Client: The target is a winged helix DNA-binding domain-containing protein from Actinomycetes, and the binder is a nanobody. How does the starting design sit?

Target: MDDADINPIIHQLMNFRVCGLLRRVDQAQFSALRDTLQVSDATLSKHIKSLIRVGYVSASKVANKERADSRRIMWLTLTPAGRKAFDSHIRALRQIADQWS

Starting nanobody: DVQLVESGGGLVHPGGSLRLSCAASGRTFSTDAMGWFRQAPGKDREFVAAISGSGGSTYYADSVQGRFTISRDNDKNSVYLQMNSLKPEDTAVYYCAAPALVESDGRRSLEIYWGRGTQVTVSS

A model of the two together, with the target as the first chain:
């Protein structure tokens, strides 16, 4: 029996939550993702860097159109590869769960 | 749509206290998380505090840790910032913020939605 494609990167809970949220939108501000996940900047940044390194997440920095924030806004998207990897991982989890029911 | 309305700002002397309120209406992407940011004249907007939807997790900027307390009342759909031991450097416009799903031109974006702000002035 061919086990489904469990993705060890996405299987880490925080990476799974990040990919799951990004899968539901076209893009997300880093700060909005951080607040939704209820984690620190450092924690989220660590996981985002890991996901970027493997090609599942893409980040871009765009100047804030309003002068309220001089830092560029970091936008995050799930790449086509990240979408495919996440969906495959979800199928793998479902196959495992169905195996016992 | 989401609307965030801040209140409670004002003028106080150093060492004084103020309590800011933020009433939220409409639906955010996550109705649980909310936060406070501030912008002093000539400076960038900076993070102050955030609270989870359950109220079980709070986060503070180093500059306000121990002096400010964020809390929420889910029955009133409101978030509060108790500001104690205020210093002149706390002078700023304070903004309530929440993550929200914004749809424009067929594109769905998770963004921070901002209130209009309330002025806090700490002056001796």
């Amino acid at each position: 029996m061919d086990d489904a494609d469990i993705n060890p990167i996405i299987h880490q809970l925080m990476n799974f939550r990040v990919c799951g949220l990004l899968r539901r939108v076209d893009q997300a501000q880093f700060s909005a993702l951080r607040d939704t996940l209820q984690v620190s900047d450092a924690t989220l940044s660590k996981h985002i860097k890991s996901l970027i390194r493997v090609g599942y997440v893409s980040a871009s920095k765009v100047a804030n159109k309003e002068r309220a924030d001089s830092r560029r806004i970091m936008w995050l998207t799930l790449t086509p590869a990240g979408r495919k990897a996440f969906d495959s991982h979800i199928r793998a989890l479902r196959q495992i769960a169905d195996q016992w029911s | 749509d989401v609307q965030l309305v801040e209140s409670g700002g004002g003028l106080v002397h150093p060492g004084g206290s103020l309590r800011l309120s933020c009433a939220a209406s409409g639906r955010t992407f996550s109705t649980d998380a909310m936060g406070w940011f501030r912008q002093a004249p000539g400076k960038d907007r900076e993070f102050v505090a955030a609270i989870s939807g359950s109220g079980g997790s709070t986060y503070y900027a180093d500059s306000v840790q121990g002096r400010f307390t964020i809390s929420r009342d889910n029955d009133k759909n409101s978030v509060y910032l108790q500001m104690n031991s205020l210093k002149p450097e706390d002078t700023a416009v304070y903004y309530c913020a929440a993550p929200a799903l914004v749809e424009s031109d067929g594109r769905r974006s998770l963004e921070i939605y901002w209130g209009r702000g309330t002025q806090v002035t700490v002056s001796s």

Consultant: All structures and binding changes here are computed predictions, not observations. Numbering sequentially along each chain, the binder's CDR3 residues Arg108 and Leu110 form backbone hydrogen bonds along the target's Asp26, Gln27 and Gln29, like a neighbouring strand. CDR3 also covers target Ala32 on the adjoining helix, while CDR1 reaches that helix's Asp35 and Thr36.

Client: Does the Ser109Tyr, Ile112Tyr mutant outperform the starting design?

Consultant: No, it is predicted to underperform. Binder Ser109 originally hydrogen-bonds to target Gln27 and touches Trp75, while binder Ile112 rests on target Ser31 and Ala32. The mutant has no reliable pose, so either bulky ring could be responsible.

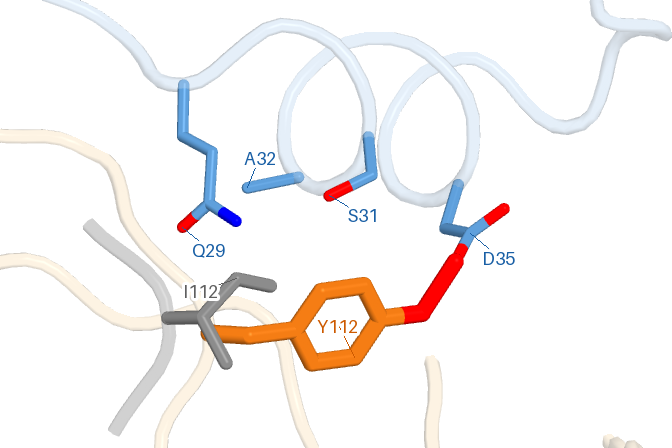
Ile112Tyr near target Gln29, Ser31, Ala32 and Asp35, with the old side chain gray, the new one orange and target residues blue. These views use one predicted model apiece and draw its polar contacts as dashes; the text counts only contacts that most of the models share.

Client: With Phe29Trp and Ser30Gln, does binding retain, exceed or fall short of the starting level?

Consultant: It retains it in the prediction. Binder Phe29 touches target Leu21 and Thr36, whereas Trp29 finds no steady partner, and position 30 has none either way. That CDR1 packing seems dispensable. The starting design remains the current lead.

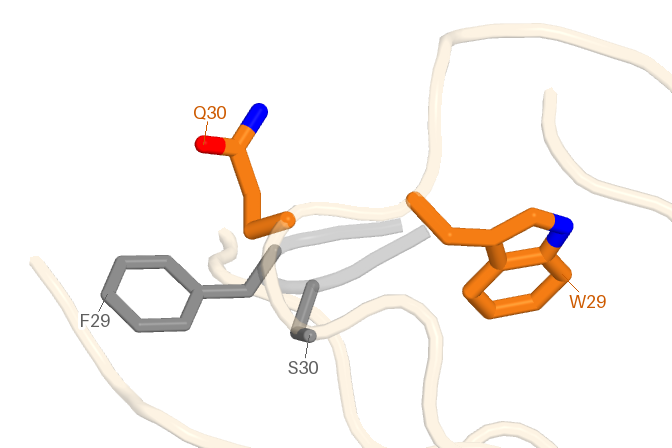
Phe29Trp and Ser30Gln, with the old binder overlaid on the new pose and no target residue close enough to draw.

Client: Do Ser52Arg and Ile112Tyr impair binding?

Consultant: No, they improve predicted binding, and both carry forward. In CDR2, Arg52 lies against target Gln38, which serine only grazes. Binder Tyr112 keeps isoleucine's contacts and adds packing and a hydrogen bond with target Asp35, a natural partner for its hydroxyl. Either could help, and Ser109Tyr now looks the likelier cause of the earlier loss.

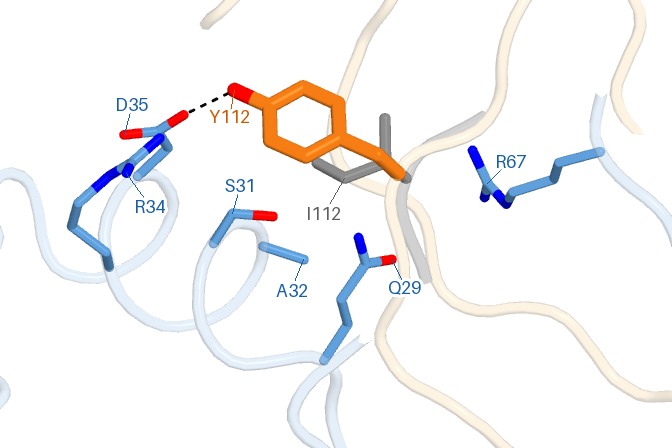
Ile112Tyr among target Gln29, Ser31, Ala32, Arg34 and Asp35.

Client: What do Ser30Asp and Pro99Phe do to affinity?

Consultant: They sharply lower predicted affinity. In the current lead, binder Ser30 hydrogen-bonds to target Thr36 and binder Pro99 sits on target Ala32. The mutant has no dependable pose. The ring may crowd the helix, or the added acid may be unwelcome near target Asp35.

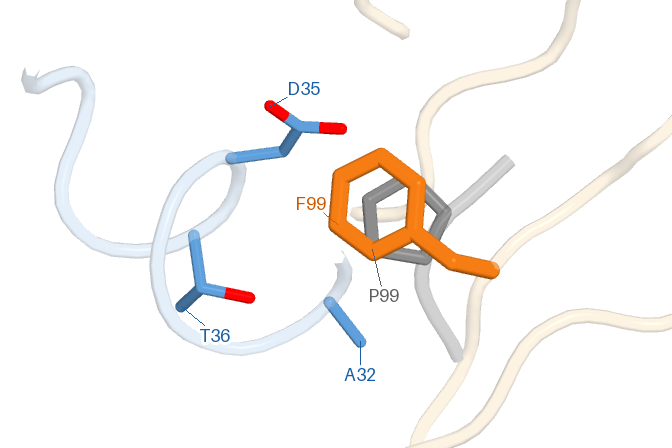
Pro99Phe beside target Ala32, Asp35 and Thr36.

Client: Does the Phe29Ser, Ala33Ser mutant outperform the current lead?

Consultant: Yes, it is predicted to, and both serines stay. Neither old side chain makes steady contact in the current lead. Now binder Ser29 hydrogen-bonds to target Thr36, and binder Ser33 to the backbone of target Asp35. Small hydroxyls seem to suit this polar patch.

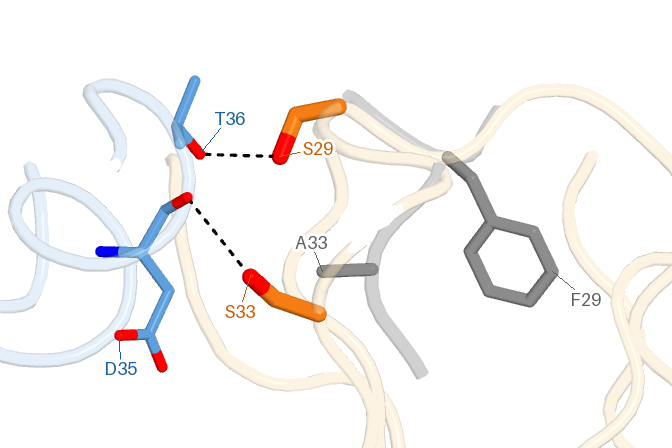
Ala33Ser and Phe29Ser beside target Asp35 and Thr36.

Client: Does Ser29Phe with Asp32Leu match, exceed or fall short of the current lead?

Consultant: Its modelled binding falls short. Binder Ser29 loses its hydrogen bond to target Thr36, and binder Asp32 its bond to target Gln38. Neither hydrophobic side chain can replace those bonds, and Leu32 merely brushes target Thr36.

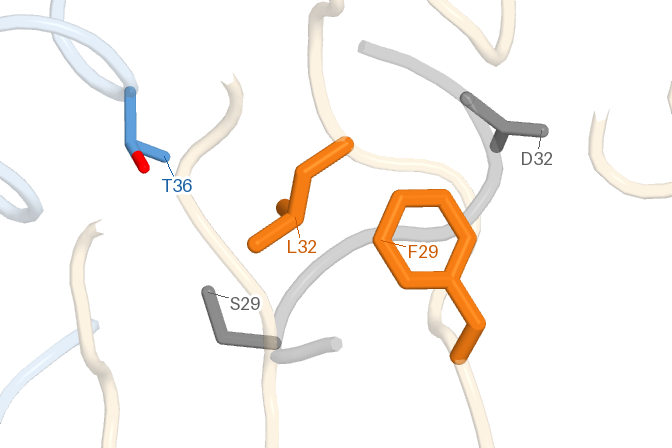
Ser29Phe and Asp32Leu near target Thr36, with the old binder overlaid on the new pose.

Client: Does Pro99Ile impair binding?

Consultant: No, predicted binding improves, making this the current lead. Binder Ile99 keeps proline's contact with target Ala32 and extends to Asp35, plausibly covering the helix better. Elsewhere, binder Arg52 loses both a salt bridge to target Asp35 and an unfavorable closeness to Arg34, while binder Arg52 and Tyr59 engage target Gln38.

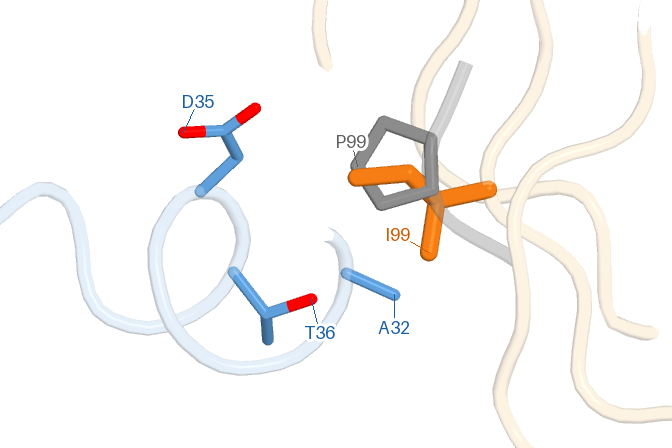
Pro99Ile against target Ala32, Asp35 and Thr36.

Client: What does Ile99Leu do to affinity?

Consultant: It lowers predicted affinity greatly. Binder Leu99 still touches target Ala32 but trades Asp35 for Thr36. The two side chains are the same size, so isoleucine's branching near the backbone may matter, though the contacts hardly explain so large a drop.

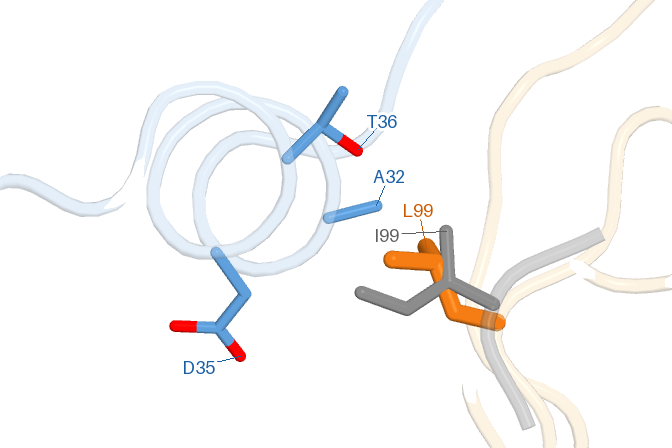
Ile99Leu against target Ala32, Asp35 and Thr36.

Client: Does the Leu101Met, Arg108Ser mutant beat the current lead?

Consultant: No, it is predicted to bind far worse. The pose changes, and binder position 101 leaves target Val25 while 108 loses its bonds to target Asp26 and Gln27. Serine could make those same backbone bonds, so the contacts don't reveal the cause.

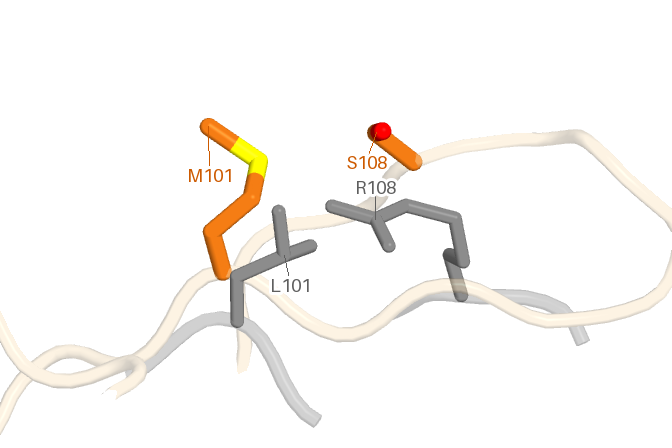
Arg108Ser and Leu101Met, with the old binder overlaid on the new pose and no target residue within drawing range.

Client: With Glu111Val and Tyr112Ile, is binding retained, exceeded or reduced?

Consultant: It falls far short in the prediction. Binder Val111 still touches target Gln29 and Trp75 but cannot keep glutamate's salt bridge to Lys65. Binder Ile112 gives up tyrosine's contacts with target Ser31 and Asp35. Both polar losses may contribute.

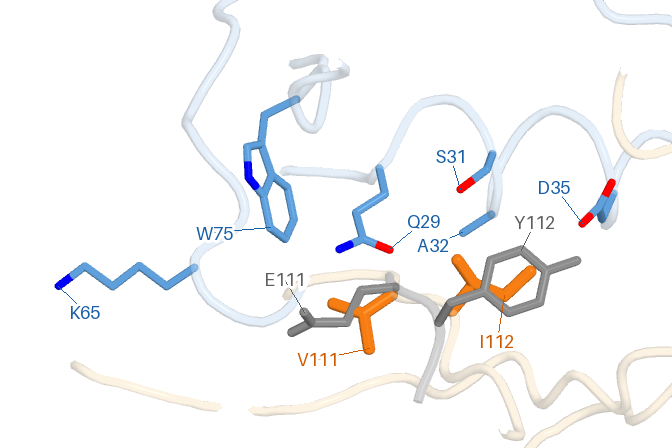
Tyr112Ile and Glu111Val near target Gln29, Ala32, Asp35, Lys65 and Trp75.

Client: Do Gly106His and Leu110Lys impair binding?

Consultant: Yes, predicted binding suffers. Binder Gly106 only skims target Asp26, but binder Leu110 pairs with the target strand and covers Ala28 and Ala32. Neither replacement holds contact in the altered pose. A charge probably suits those alanines poorly, though losing glycine's flexibility could also matter.

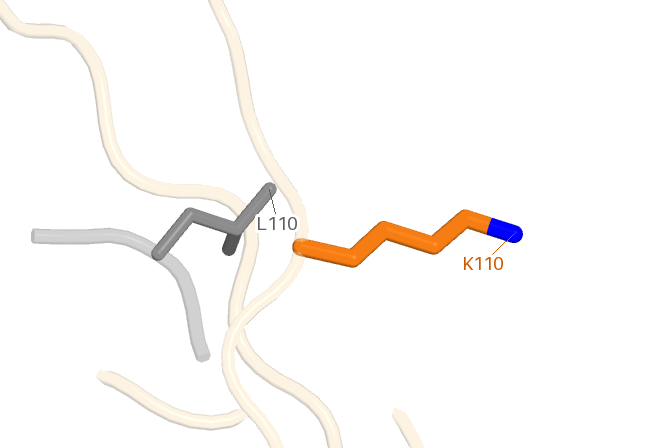
Leu110Lys, with the old binder overlaid on the new pose and no target residue near enough to show.

Client: What does Leu110Ile do to affinity?

Consultant: Nothing meaningful; predicted affinity holds steady. Binder Ile110 preserves the backbone bonds and the contact with target Ala28, exchanging Ala32 for Val25. This hydrophobic patch apparently accepts either shape. The current lead keeps leucine.

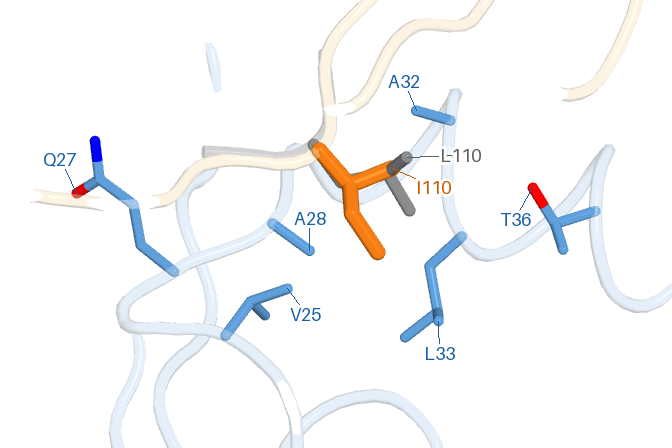
Leu110Ile among target Val25, Gln27, Ala28 and Ala32.

Client: Does the Arg107Glu mutant outperform the current lead?

Consultant: No, it underperforms by a wide predicted margin. Binder Arg107 lies against target Asp26, whereas glutamate makes no steady contact. The pose shifts, and binder Ser109 leaves target Gln27. Repulsion between the two acids is a likely explanation.

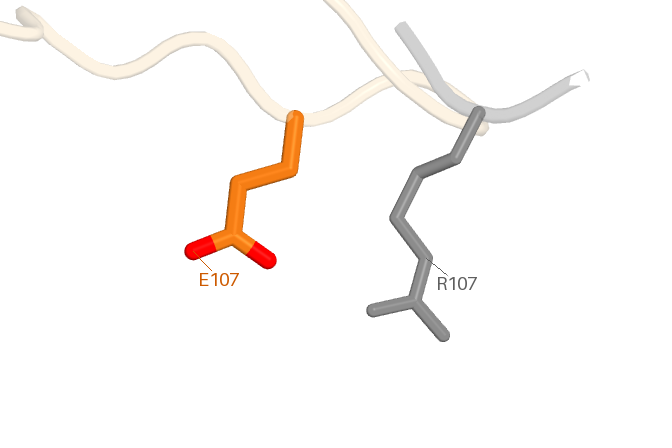
Arg107Glu, with the old binder overlaid on the new pose and no target residue close enough to draw.

Client: Does Leu101Phe with Leu110Arg match, exceed or fall short of the current lead?

Consultant: Its computed binding falls short. The binder adopts another pose, losing Leu101's contact with target Val25 and Leu110's strand pairing and alanine packing. This echoes lysine at 110, although neither charge appears without a second mutation.

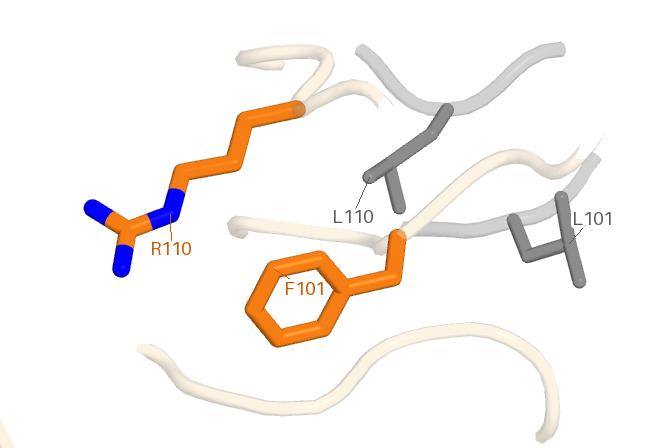
Leu110Arg and Leu101Phe, with the old binder overlaid on the new pose and no target residue within drawing range.

Client: Do Leu101Met and Tyr113Phe impair binding?

Consultant: No, they improve predicted binding, and both are kept. Binder Met101 touches target Val25 as leucine does, and neither ring at 113 makes steady contact. Binder Arg107 gains contact with target Gln27, and binder Ser109 with target Trp75, perhaps through a subtle settling of the loop. Since methionine is tolerated here, Arg108Ser probably drives the earlier drop.

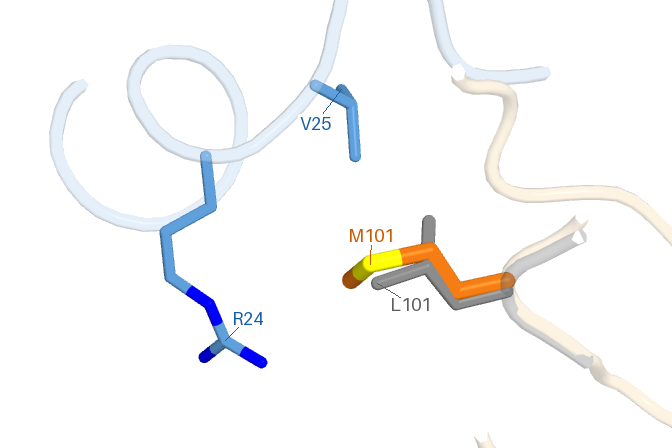
Leu101Met beside target Arg24 and Val25.

Client: What do Arg52Pro and Tyr112His do to affinity?

Consultant: They lower predicted affinity steeply. Binder Arg52 only lightly touches the target, and proline has no steady contact, though it might distort CDR2. Binder His112 keeps the backbone bond to target Gln29 but loses Ser31, Ala32 and Asp35, suggesting too short a reach.

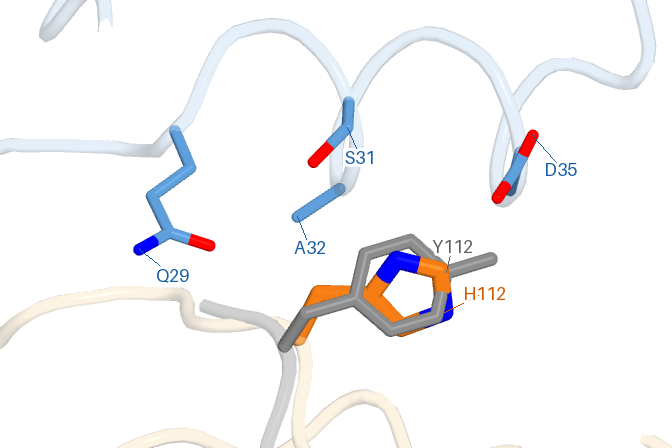
Tyr112His near target Gln29, Ser31, Ala32 and Asp35.

Client: Which design is best overall?

Consultant: The one carrying Phe29Ser, Ala33Ser, Ser52Arg, Pro99Ile, Leu101Met, Ile112Tyr and Tyr113Phe. It is predicted to bind far better than the start, through a confidently modelled interface carried by CDR3.

Final nanobody: DVQLVESGGGLVHPGGSLRLSCAASGRTSSTDSMGWFRQAPGKDREFVAAIRGSGGSTYYADSVQGRFTISRDNDKNSVYLQMNSLKPEDTAVYYCAAIAMVESDGRRSLEYFWGRGTQVTVSS

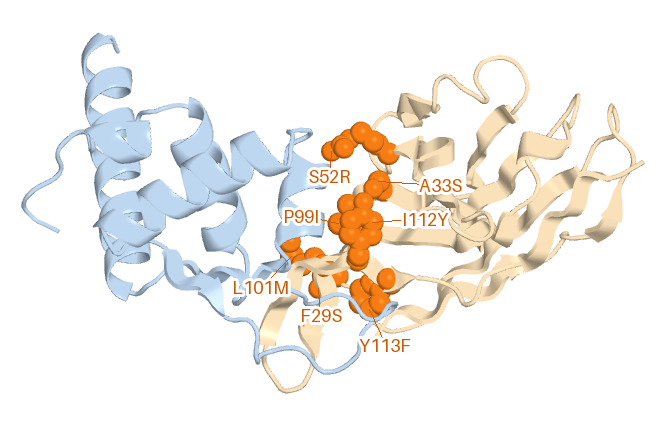
The final complex, with the target pale blue, the binder pale orange and side chains that differ from the start as orange spheres.

Client: What does this target want from a binder?

Consultant: The predictions favor backbone pairing of binder positions 108, 110 and 112 along target Asp26 to Gln29. They favor isoleucine at 99 over target Ala32, methionine or leucine at 101 against target Val25, and leucine or isoleucine at 110 over target Ala28. Polar contacts suit the rest: binder Arg107 and Arg108 by target Asp26, Ser109 at Gln27, Glu111 near Lys65 and Tyr112 reaching Asp35, with small hydroxyls in CDR1.

They most clearly disfavor glutamate at binder 107 and leucine at 99. On the weaker evidence of paired mutations, they also disfavor large rings at 99 or 109, positive charge at 110, and shorter side chains at 108 or 112.